Interviewer: The target is bacterial large ribosomal subunit protein bL21: MYAVIKTGGKQYRVIAGQKLKIEQIAADIGQQITLNEVLAVGSGEGLVVGTPLVSGASVVAKVVSQGRHDKVRIFKMRRRKHYQKRQGHRQNYTEIQVETVNA

The starting nanobody, numbered sequentially, is: DVQLVESGGGLVQPGGSLRLSCAASGFTDAIDFMGWFRQAPGKEREFIGAIDTILGPLFYAVSVKGRFTISRDNSKNTLYLQMNSLRPEDTAVYYCAAIILDIYGYGPRIYWGQGTLVTVSS

Folding the sequences together gives this model.
């Protein structure tokens, strides 16, 4: 059984026991969270698609960490430049461990 | 315009086989799932099976598991349903479906074909 959830404007396909990084949410490390925006549930019993959400479905997960993705550096050595161009794109994430997919 | 066209339905004897095809065209967004449903006269539409077109997992209804197989030809954007060991209770109109879960925040959309009739009879 897996679910497709929406959080932070992004979709994630998840199963119980999975660790994944999602868009940051306000939660303490070790906190249990419930993700209620379930778009679809796939199982051996079939596929259920939300209208717009799957009624009664949720994903329970535990917060494992809070962090930032590694900074992507575009560092160019250019002749006659008075400054170094540094570009970083850091997105905050919450790492969760999925405990239960409730359908 | 998006379009799903089923073909391959017909009359078959019990124990026989049929292969249904569903050609998808006109889709500009990525399809999340493609699948097959059926509807017998006087009954609600029943899920048969689907593929997650992104991850690849297949899902089958218990009533058809082991007898029906879904496959996909990505180069032709075509979904197949191989039906083996057909029984009279498999008689139904078979529908192809394409599911896009979220287009720009508008939520899930399900696109249906017009259906192809499968009759399993002596």
């Amino acid at each position: 059984m897996y679910a497709v959830i929406k959080t932070g404007g992004k979709q994630y396909r998840v199963i119980a026991g999975q660790k994944l990084k999602i868009e940051q949410i306000a939660a303490d490390i070790g906190q249990q969270i419930t993700l209620n925006e379930v778009l679809a549930v796939g199982s051996g019993e079939g596929l259920v698609v939300g209208t717009p959400l799957v009624s009664g479905a949720s994903v329970v997960a535990k917060v494992v960490s809070q962090g930032r993705h590694d900074k992507v550096r575009i560092f160019k050595m250019r002749r006659r430049k008075h400054y170094q161009k540094r570009q970083g794109h850091r997105q905050n994430y919450t790492e969760i461990q999925v405990e239960t997919v409730n359908a | 315009d998006v379009q799903l066209v089923e073909s391959g339905g017909g009359l078959v004897q019990p124990g026989g086989s049929l292969r249904l095809s569903c050609a998808a065209s006109g889709f500009t967004d990525a399809i999340d799932f493609m699948g097959w449903f059926r509807q017998a006269p006087g009954k609600e539409r029943e899920f048969i099976g689907a593929i997650d077109t992104i991850l690849g997992p297949l899902f089958y209804a218990v009533s058809v598991k082991g007898r029906f197989t879904i496959s996909r030809d990505n180069s032709k954007n075509t979904l197949y349903l191989q039906m083996n060991s057909l029984r009279p209770e498999d008689t139904a109109v078979y529908y192809c479906a394409a599911i896009i879960l979220d287009i720009y925040g508008y939520g899930p959309r399900i696109y249906w074909g017009q259906g192809t009739l499968v009759t399993v009879s002596s």

Designer: Every structure and change in binding here is predicted rather than measured.

Interviewer: Do the binder substitutions p.Pro57Ile, p.Tyr104Ser and p.Tyr106Asp improve binding, or are they a liability?

Designer: They improve predicted binding, and this mutant becomes the parent sequence. In CDR2, Ile57 rests against target Tyr2, where proline had no steady contact, and binder Val62 gains target Glu45. CDR3 positions 104 and 106 stay unengaged. The added packing may help, but no substitution is isolated.

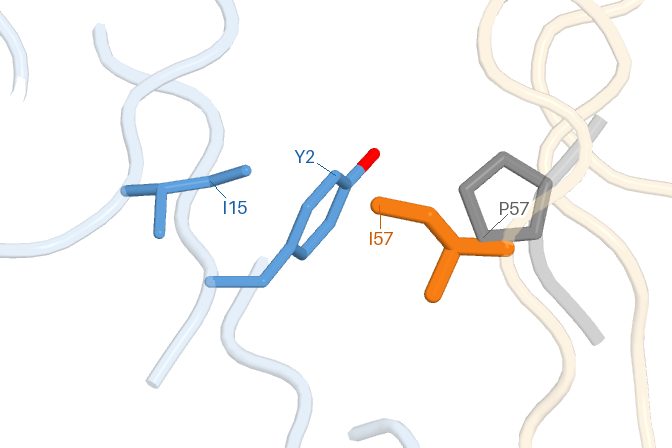
Binder p.Pro57Ile, with the old side chain gray and the new one orange, is shown beside target Tyr2 and Ile15 in blue. The close-ups each come from a single predicted structure, whose polar contacts are dashed; some don't hold up in repeat predictions, and the text doesn't count them.

Interviewer: Which way do p.Asp29Phe, p.Ile103Val and p.Gly105Thr shift affinity?

Designer: Upward, in the prediction, so this becomes the parent sequence. Unlike the isoleucine, Val103 makes a backbone hydrogen bond to target Lys6 and meets target Gln11, perhaps anchoring CDR3. Position 105 trades a faint touch on target Lys6 for one on Pro52, while position 29 in CDR1 stays unengaged.

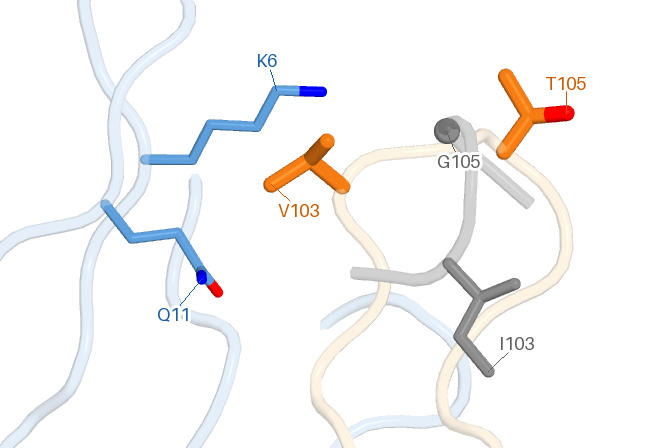
Target Lys6 and Gln11 appear with p.Ile103Val and p.Gly105Thr, the old binder overlaid on the new pose.

Interviewer: Do p.Leu101Phe, p.Val103Ala and p.Thr105Gly hurt or help?

Designer: They hurt predicted binding badly, so the parent sequence stays. Phe101 keeps leucine's target partners, Val4 and Leu39, and adds Gln11 and Ala40, but Ala103 loses the bond to target Lys6, which Gly105 only grazes. Broader contact apparently doesn't compensate.

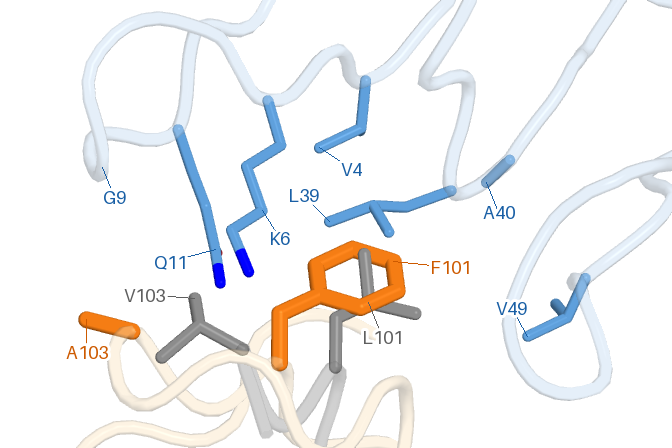
Here p.Leu101Phe and p.Val103Ala appear with target Val4, Lys6, Gln11 and Leu39.

Interviewer: Are p.Asp52Trp, p.Phe59Tyr and p.Ile99Trp an improvement or a liability?

Designer: A large predicted liability, with no reliable placement of the binder. The parent's Asp52 hydrogen-bonds to target Tyr2 and forms a salt bridge with target Arg13. Tryptophan cannot supply that charge, and all three replacements add bulk.

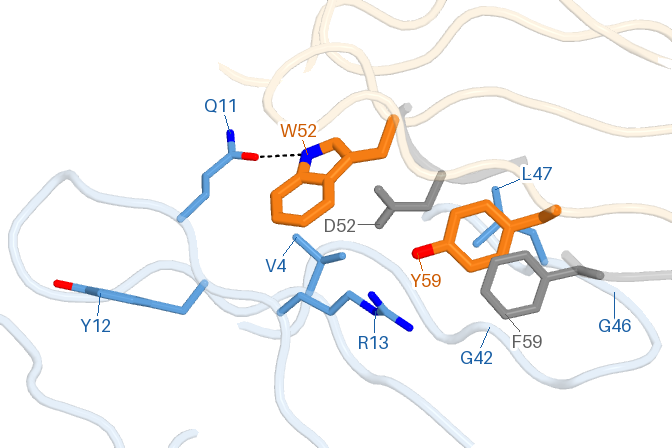
Target Arg13, Gly42 and Leu47 are drawn with p.Phe59Tyr and p.Asp52Trp.

Interviewer: Where does affinity go with p.Phe33Val, p.Ile57Trp and p.Thr105Tyr?

Designer: Predicted affinity drops sharply. Trp57 spreads from target Tyr2 onto Arg13, Val14 and Ile15, but in CDR1, Val33 loses the ring's contacts with target Ala40 and Leu47. Tyr105 finds no steady partner. Uncovering that hydrophobic patch may outweigh the gains.

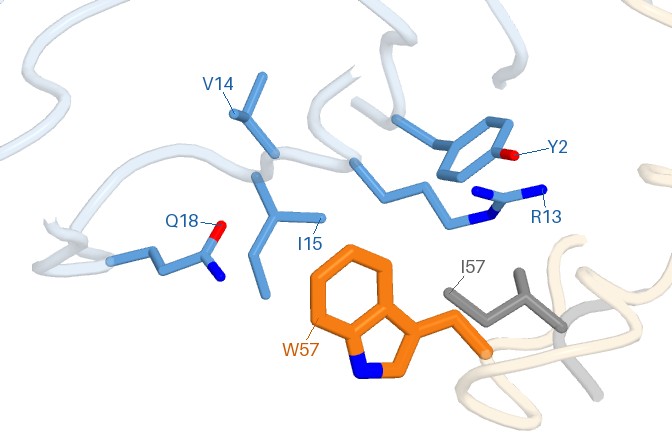
Here p.Ile57Trp appears with target Tyr2, Arg13, Val14 and Ile15.

Interviewer: Say whether p.Phe33Ala, p.Asp52Phe and p.Leu101Ile hurt or help.

Designer: They greatly hurt modelled binding, and the pose changes. Ala33 disengages, Phe52 leaves target Tyr2 and Arg13 for Val4, Leu39 and Ala40, and Ile101 shifts toward target Lys6 and Glu37. The original ring and charge probably help orient the binder.

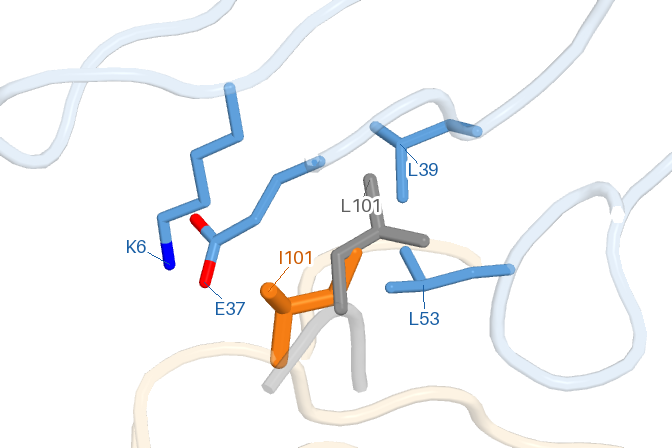
Target Lys6, Glu37, Leu39 and Leu53 appear with p.Leu101Ile, the old binder overlaid on the new pose.

Interviewer: Do p.Leu55Gln, p.Phe59Ile and p.Pro108Tyr improve binding or impair it?

Designer: They severely impair predicted binding and leave the pose uncertain. In the parent sequence, Leu55 lies against target Arg13, Phe59 covers target Tyr2, Gly42, Gly46 and Leu47, and Pro108 meets target Val49. Changing polarity and shape may disturb all three sites.

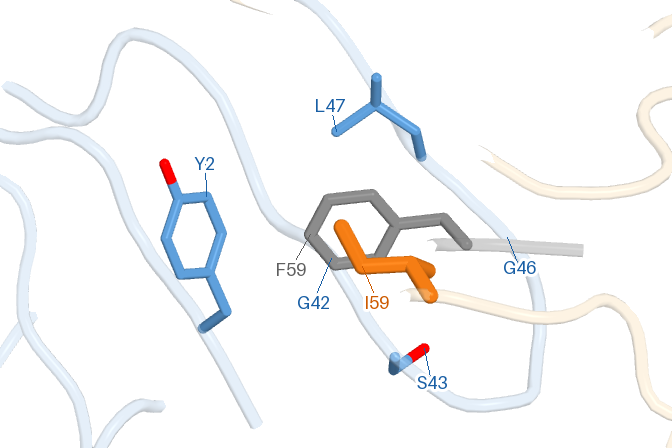
Here p.Phe59Ile appears with target Tyr2, Gly42, Gly46 and Leu47.

Interviewer: Predict the affinity shift for p.Asp32Gln, p.Phe59Val and p.Ile99Tyr.

Designer: Steeply downward is the prediction, without a trustworthy pose. Glutamine lacks the charge that pairs Asp32 with target Arg13, valine lacks Phe59's flat face, and tyrosine may crowd Ile99's place beside target Val49.

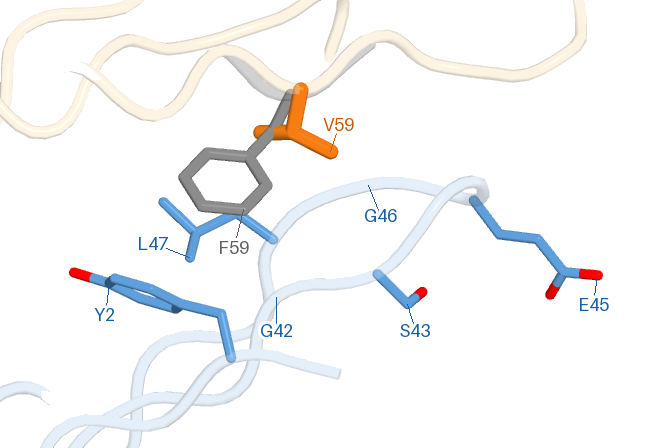
Target Tyr2, Gly42 and Leu47 appear with p.Phe59Val, the mutant overlaid on the parent's pose.

Interviewer: Do p.Asp32Trp, p.Phe33Tyr and p.Asp52Tyr help or hurt?

Designer: They hurt computed binding greatly, and no dependable arrangement emerges. Both aspartates that pair with target Arg13 become neutral aromatics, a plausible cause, though the new hydroxyl at binder position 33 could contribute.

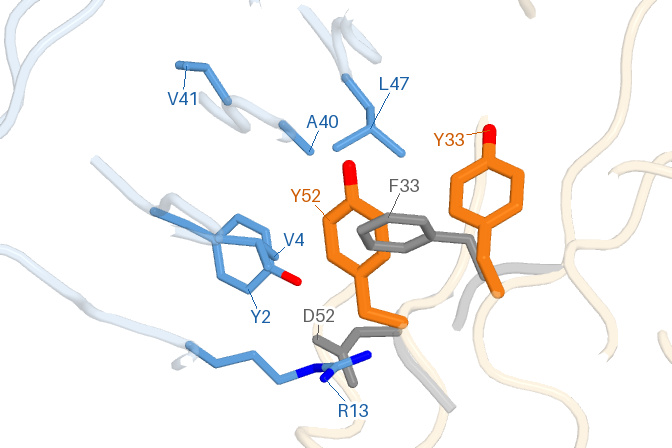
Target Tyr2, Arg13 and Ala40 appear with p.Asp52Tyr and p.Phe33Tyr, the mutant overlaid on the parent's pose.

Interviewer: Are p.Leu55Glu, p.Phe59Tyr and p.Val103Gln an asset or a liability?

Designer: A major predicted liability. Tyr59 gains a hydrogen bond to target Tyr2 but leaves target Gly46 and Leu47. Despite its complementary charge, Glu55 only brushes target Arg13, where leucine made firm contact. Gln103 loses target Lys6 and Gln11.

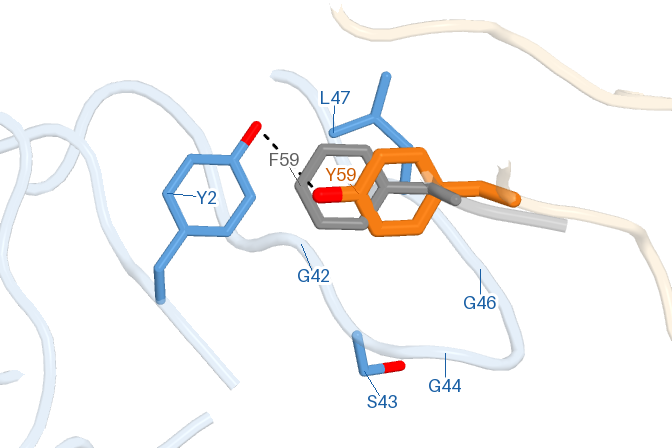
Here p.Phe59Tyr appears with target Tyr2, Gly42, Ser43 and Leu47.

Interviewer: Which way do p.Ala30Ser, p.Val103Ala and p.Pro108Ala move affinity?

Designer: Predicted affinity drops. Ala103 lets go of target Lys6 and Gln11, Ala108 only skims target Val49 and Gly50, and position 30 remains unengaged. Smaller side chains may loosen CDR3.

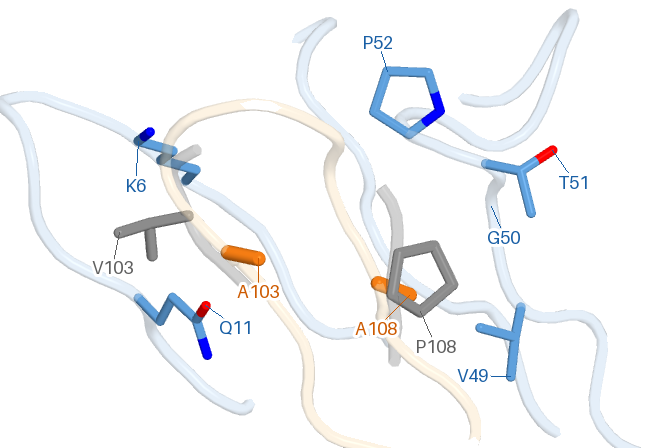
Target Lys6, Gln11 and Val49 are drawn with p.Pro108Ala and p.Val103Ala.

Interviewer: Do p.Asp52Glu, p.Ile54Tyr and p.Ile99Leu hurt or help?

Designer: They badly hurt predicted binding, leaving the placement unresolved. The parent's Asp52 and Ile54 meet target Arg13, and Ile99 meets target Val49. Charge is preserved, so length and shape probably matter at one or more of these positions.

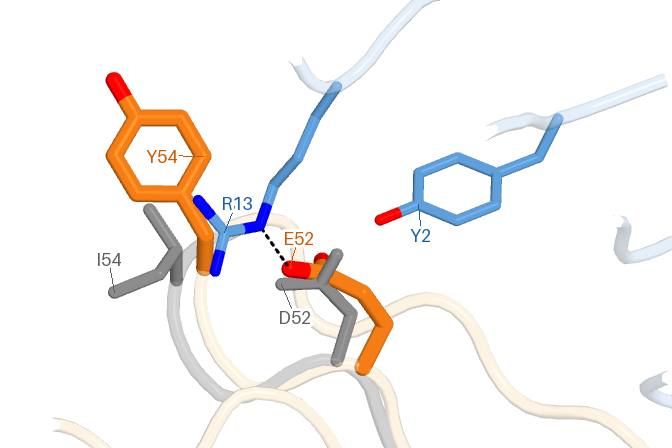
Here p.Asp52Glu and p.Ile54Tyr appear with target Tyr2 and Arg13.

Interviewer: Do p.Leu101Asn, p.Val103His and p.Gly107Met improve binding, or are they a liability?

Designer: They're a severe predicted liability, with no convincing pose. Polar asparagine probably suits target Val4 and Leu39 less well than leucine, while histidine and methionine add bulk to CDR3.

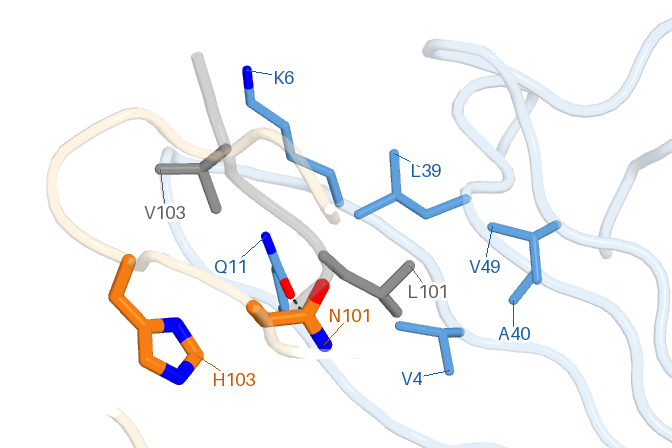
Target Val4, Lys6, Gln11 and Leu39 are drawn with p.Leu101Asn and p.Val103His.

Interviewer: How does affinity shift with p.Phe33Val, p.Ile54Tyr and p.Phe59Leu?

Designer: Far downward, as modelled. Tyr54 retains target Arg13, but Val33 loses target Ala40 and scarcely reaches Tyr2 and Leu47, while Leu59 loses target Gly46 and Leu47. Smaller aliphatic groups seem poor replacements for these rings.

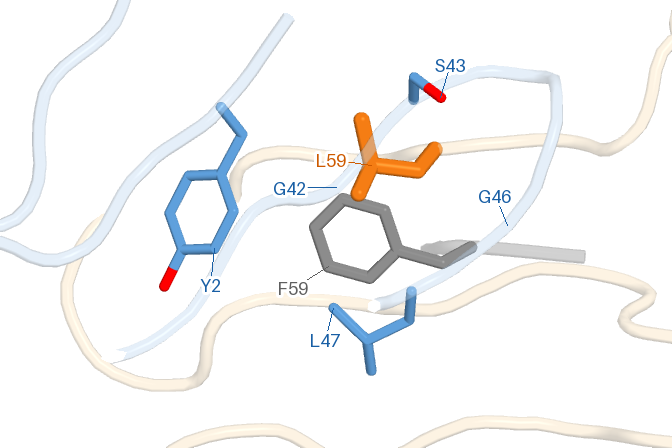
Here p.Phe59Leu appears with target Tyr2, Gly42, Gly46 and Leu47.

Interviewer: Say whether p.Ile57Pro, p.Val103Ile and p.Ser104Tyr help or hurt.

Designer: They hurt predicted binding. Ile103 keeps the bond to target Lys6 and extends to target Gly9 and Lys10, with Tyr104 grazing that glycine. However, Pro57 loses target Tyr2 and binder Asp32 loses its backbone hydrogen bond to target Arg13, which may matter more.

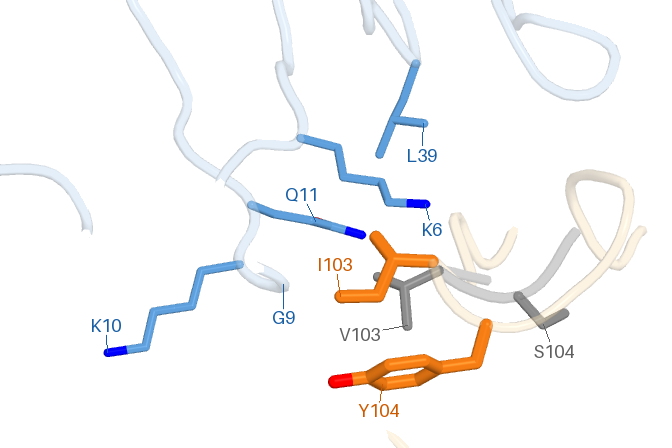
Target Lys6, Gly9, Lys10 and Gln11 are drawn with p.Val103Ile and p.Ser104Tyr.

Interviewer: Are p.Phe59Leu, p.Gly107Val and p.Pro108Trp an improvement or a liability?

Designer: A large predicted liability. Trp108 adds a hydrogen bond to the backbone of target Leu39, but Leu59 loses target Tyr2 and Gly46, and Val107 is unengaged. Binder framework residues Val62 and Lys65 also release target Glu45 and Gly44, suggesting a poorer fit against that loop.

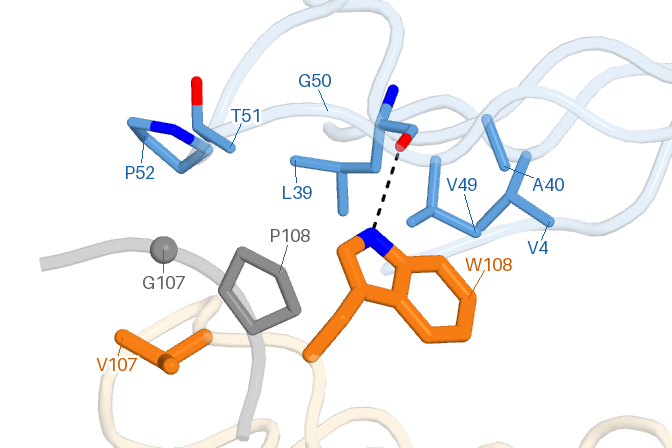
Here p.Pro108Trp and p.Gly107Val appear with target Leu39, Ala40 and Val49.

Interviewer: Predict the direction for p.Thr28Ile, p.Val103Ala and p.Pro108Ala.

Designer: Expected affinity falls sharply. Yet Ala103 keeps the bond to target Lys6, Ala108 retains target Val49 and adds a backbone bond with target Gly50, and position 28 stays unengaged. The contacts don't explain this result.

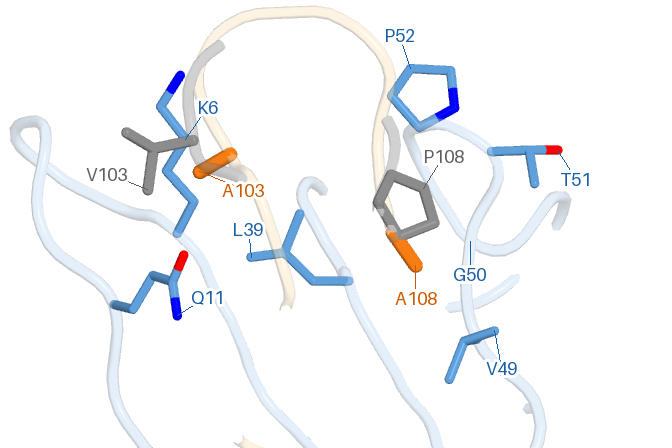
Target Lys6, Gln11, Val49 and Gly50 are drawn with p.Val103Ala and p.Pro108Ala.

Interviewer: Do p.Phe29Asp, p.Thr53Val and p.Val103Ile hurt or help?

Designer: They hurt computed binding. Ile103 loses target Lys6 and Gln11, and binder Asp32 loses its backbone bond to target Arg13. Positions 29 and 53 lack steady contacts before and after, so any effect of theirs is probably indirect.

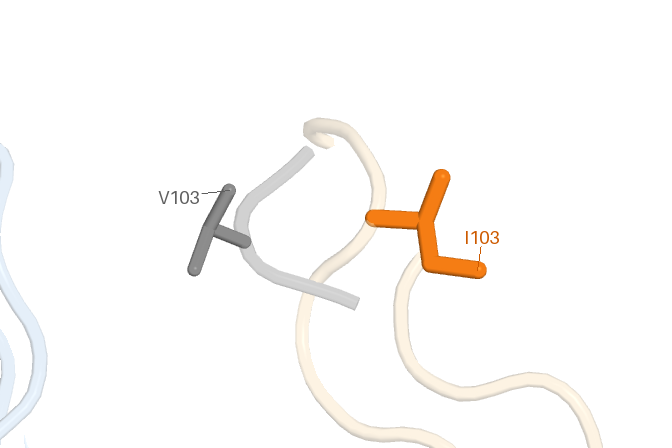
Here p.Val103Ile appears with the old binder overlaid on the new pose and no target residue near enough to draw.

Interviewer: Do p.Phe29Asp, p.Ile57Pro and p.Val103Ile improve binding or impair it?

Designer: They greatly impair predicted binding. Binder positions 57 and 33 both lose target Tyr2, while Ile103 touches target Lys6 and Leu39 without the hydrogen bond. Position 29 remains unengaged. Losses at separate sites may add up.

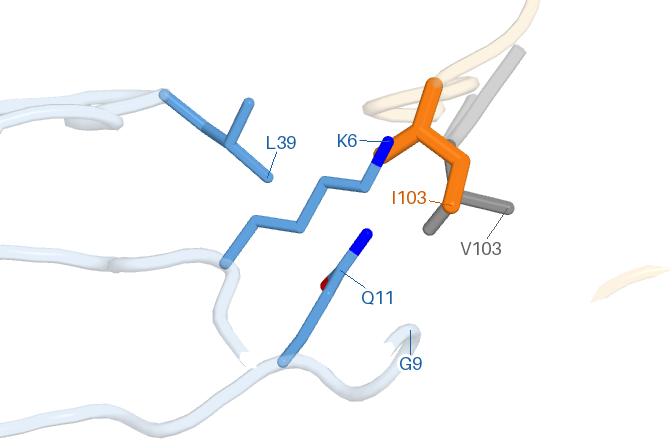
Target Lys6, Gly9, Gln11 and Leu39 are drawn with p.Val103Ile.

Interviewer: Which design comes out best?

Designer: The second mutant, predicted to bind far better than the start, with moderate confidence in its interface. It carries p.Asp29Phe, p.Pro57Ile, p.Ile103Val, p.Tyr104Ser, p.Gly105Thr and p.Tyr106Asp: DVQLVESGGGLVQPGGSLRLSCAASGFTFAIDFMGWFRQAPGKEREFIGAIDTILGILFYAVSVKGRFTISRDNSKNTLYLQMNSLRPEDTAVYYCAAIILDVSTDGPRIYWGQGTLVTVSS

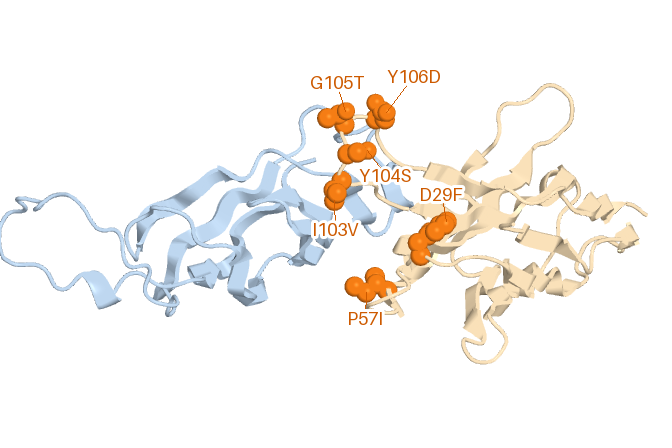
The whole complex shows the target pale blue, the binder pale orange and side chains changed from the start as orange spheres.

Interviewer: What does this target want from a binder?

Designer: Substitutions come in groups here, so individual preferences are inferences. The predictions favor short acidic side chains at binder positions 32 and 52 for target Arg13, flanked by aliphatic Ile54 and Leu55. They favor phenylalanines at 33 and 59 over target Tyr2 and Leu47, with Ile57 also against that tyrosine.

In CDR3, they favor modest hydrophobic residues: Ile99 and Pro108 at target Val49, Leu101 at target Val4 and Leu39, and Val103 with its backbone bond to target Lys6. They disfavor removing the aspartates, shrinking or hydroxylating the rings, and adding bulk or polarity to those CDR3 positions, even when new contacts appear.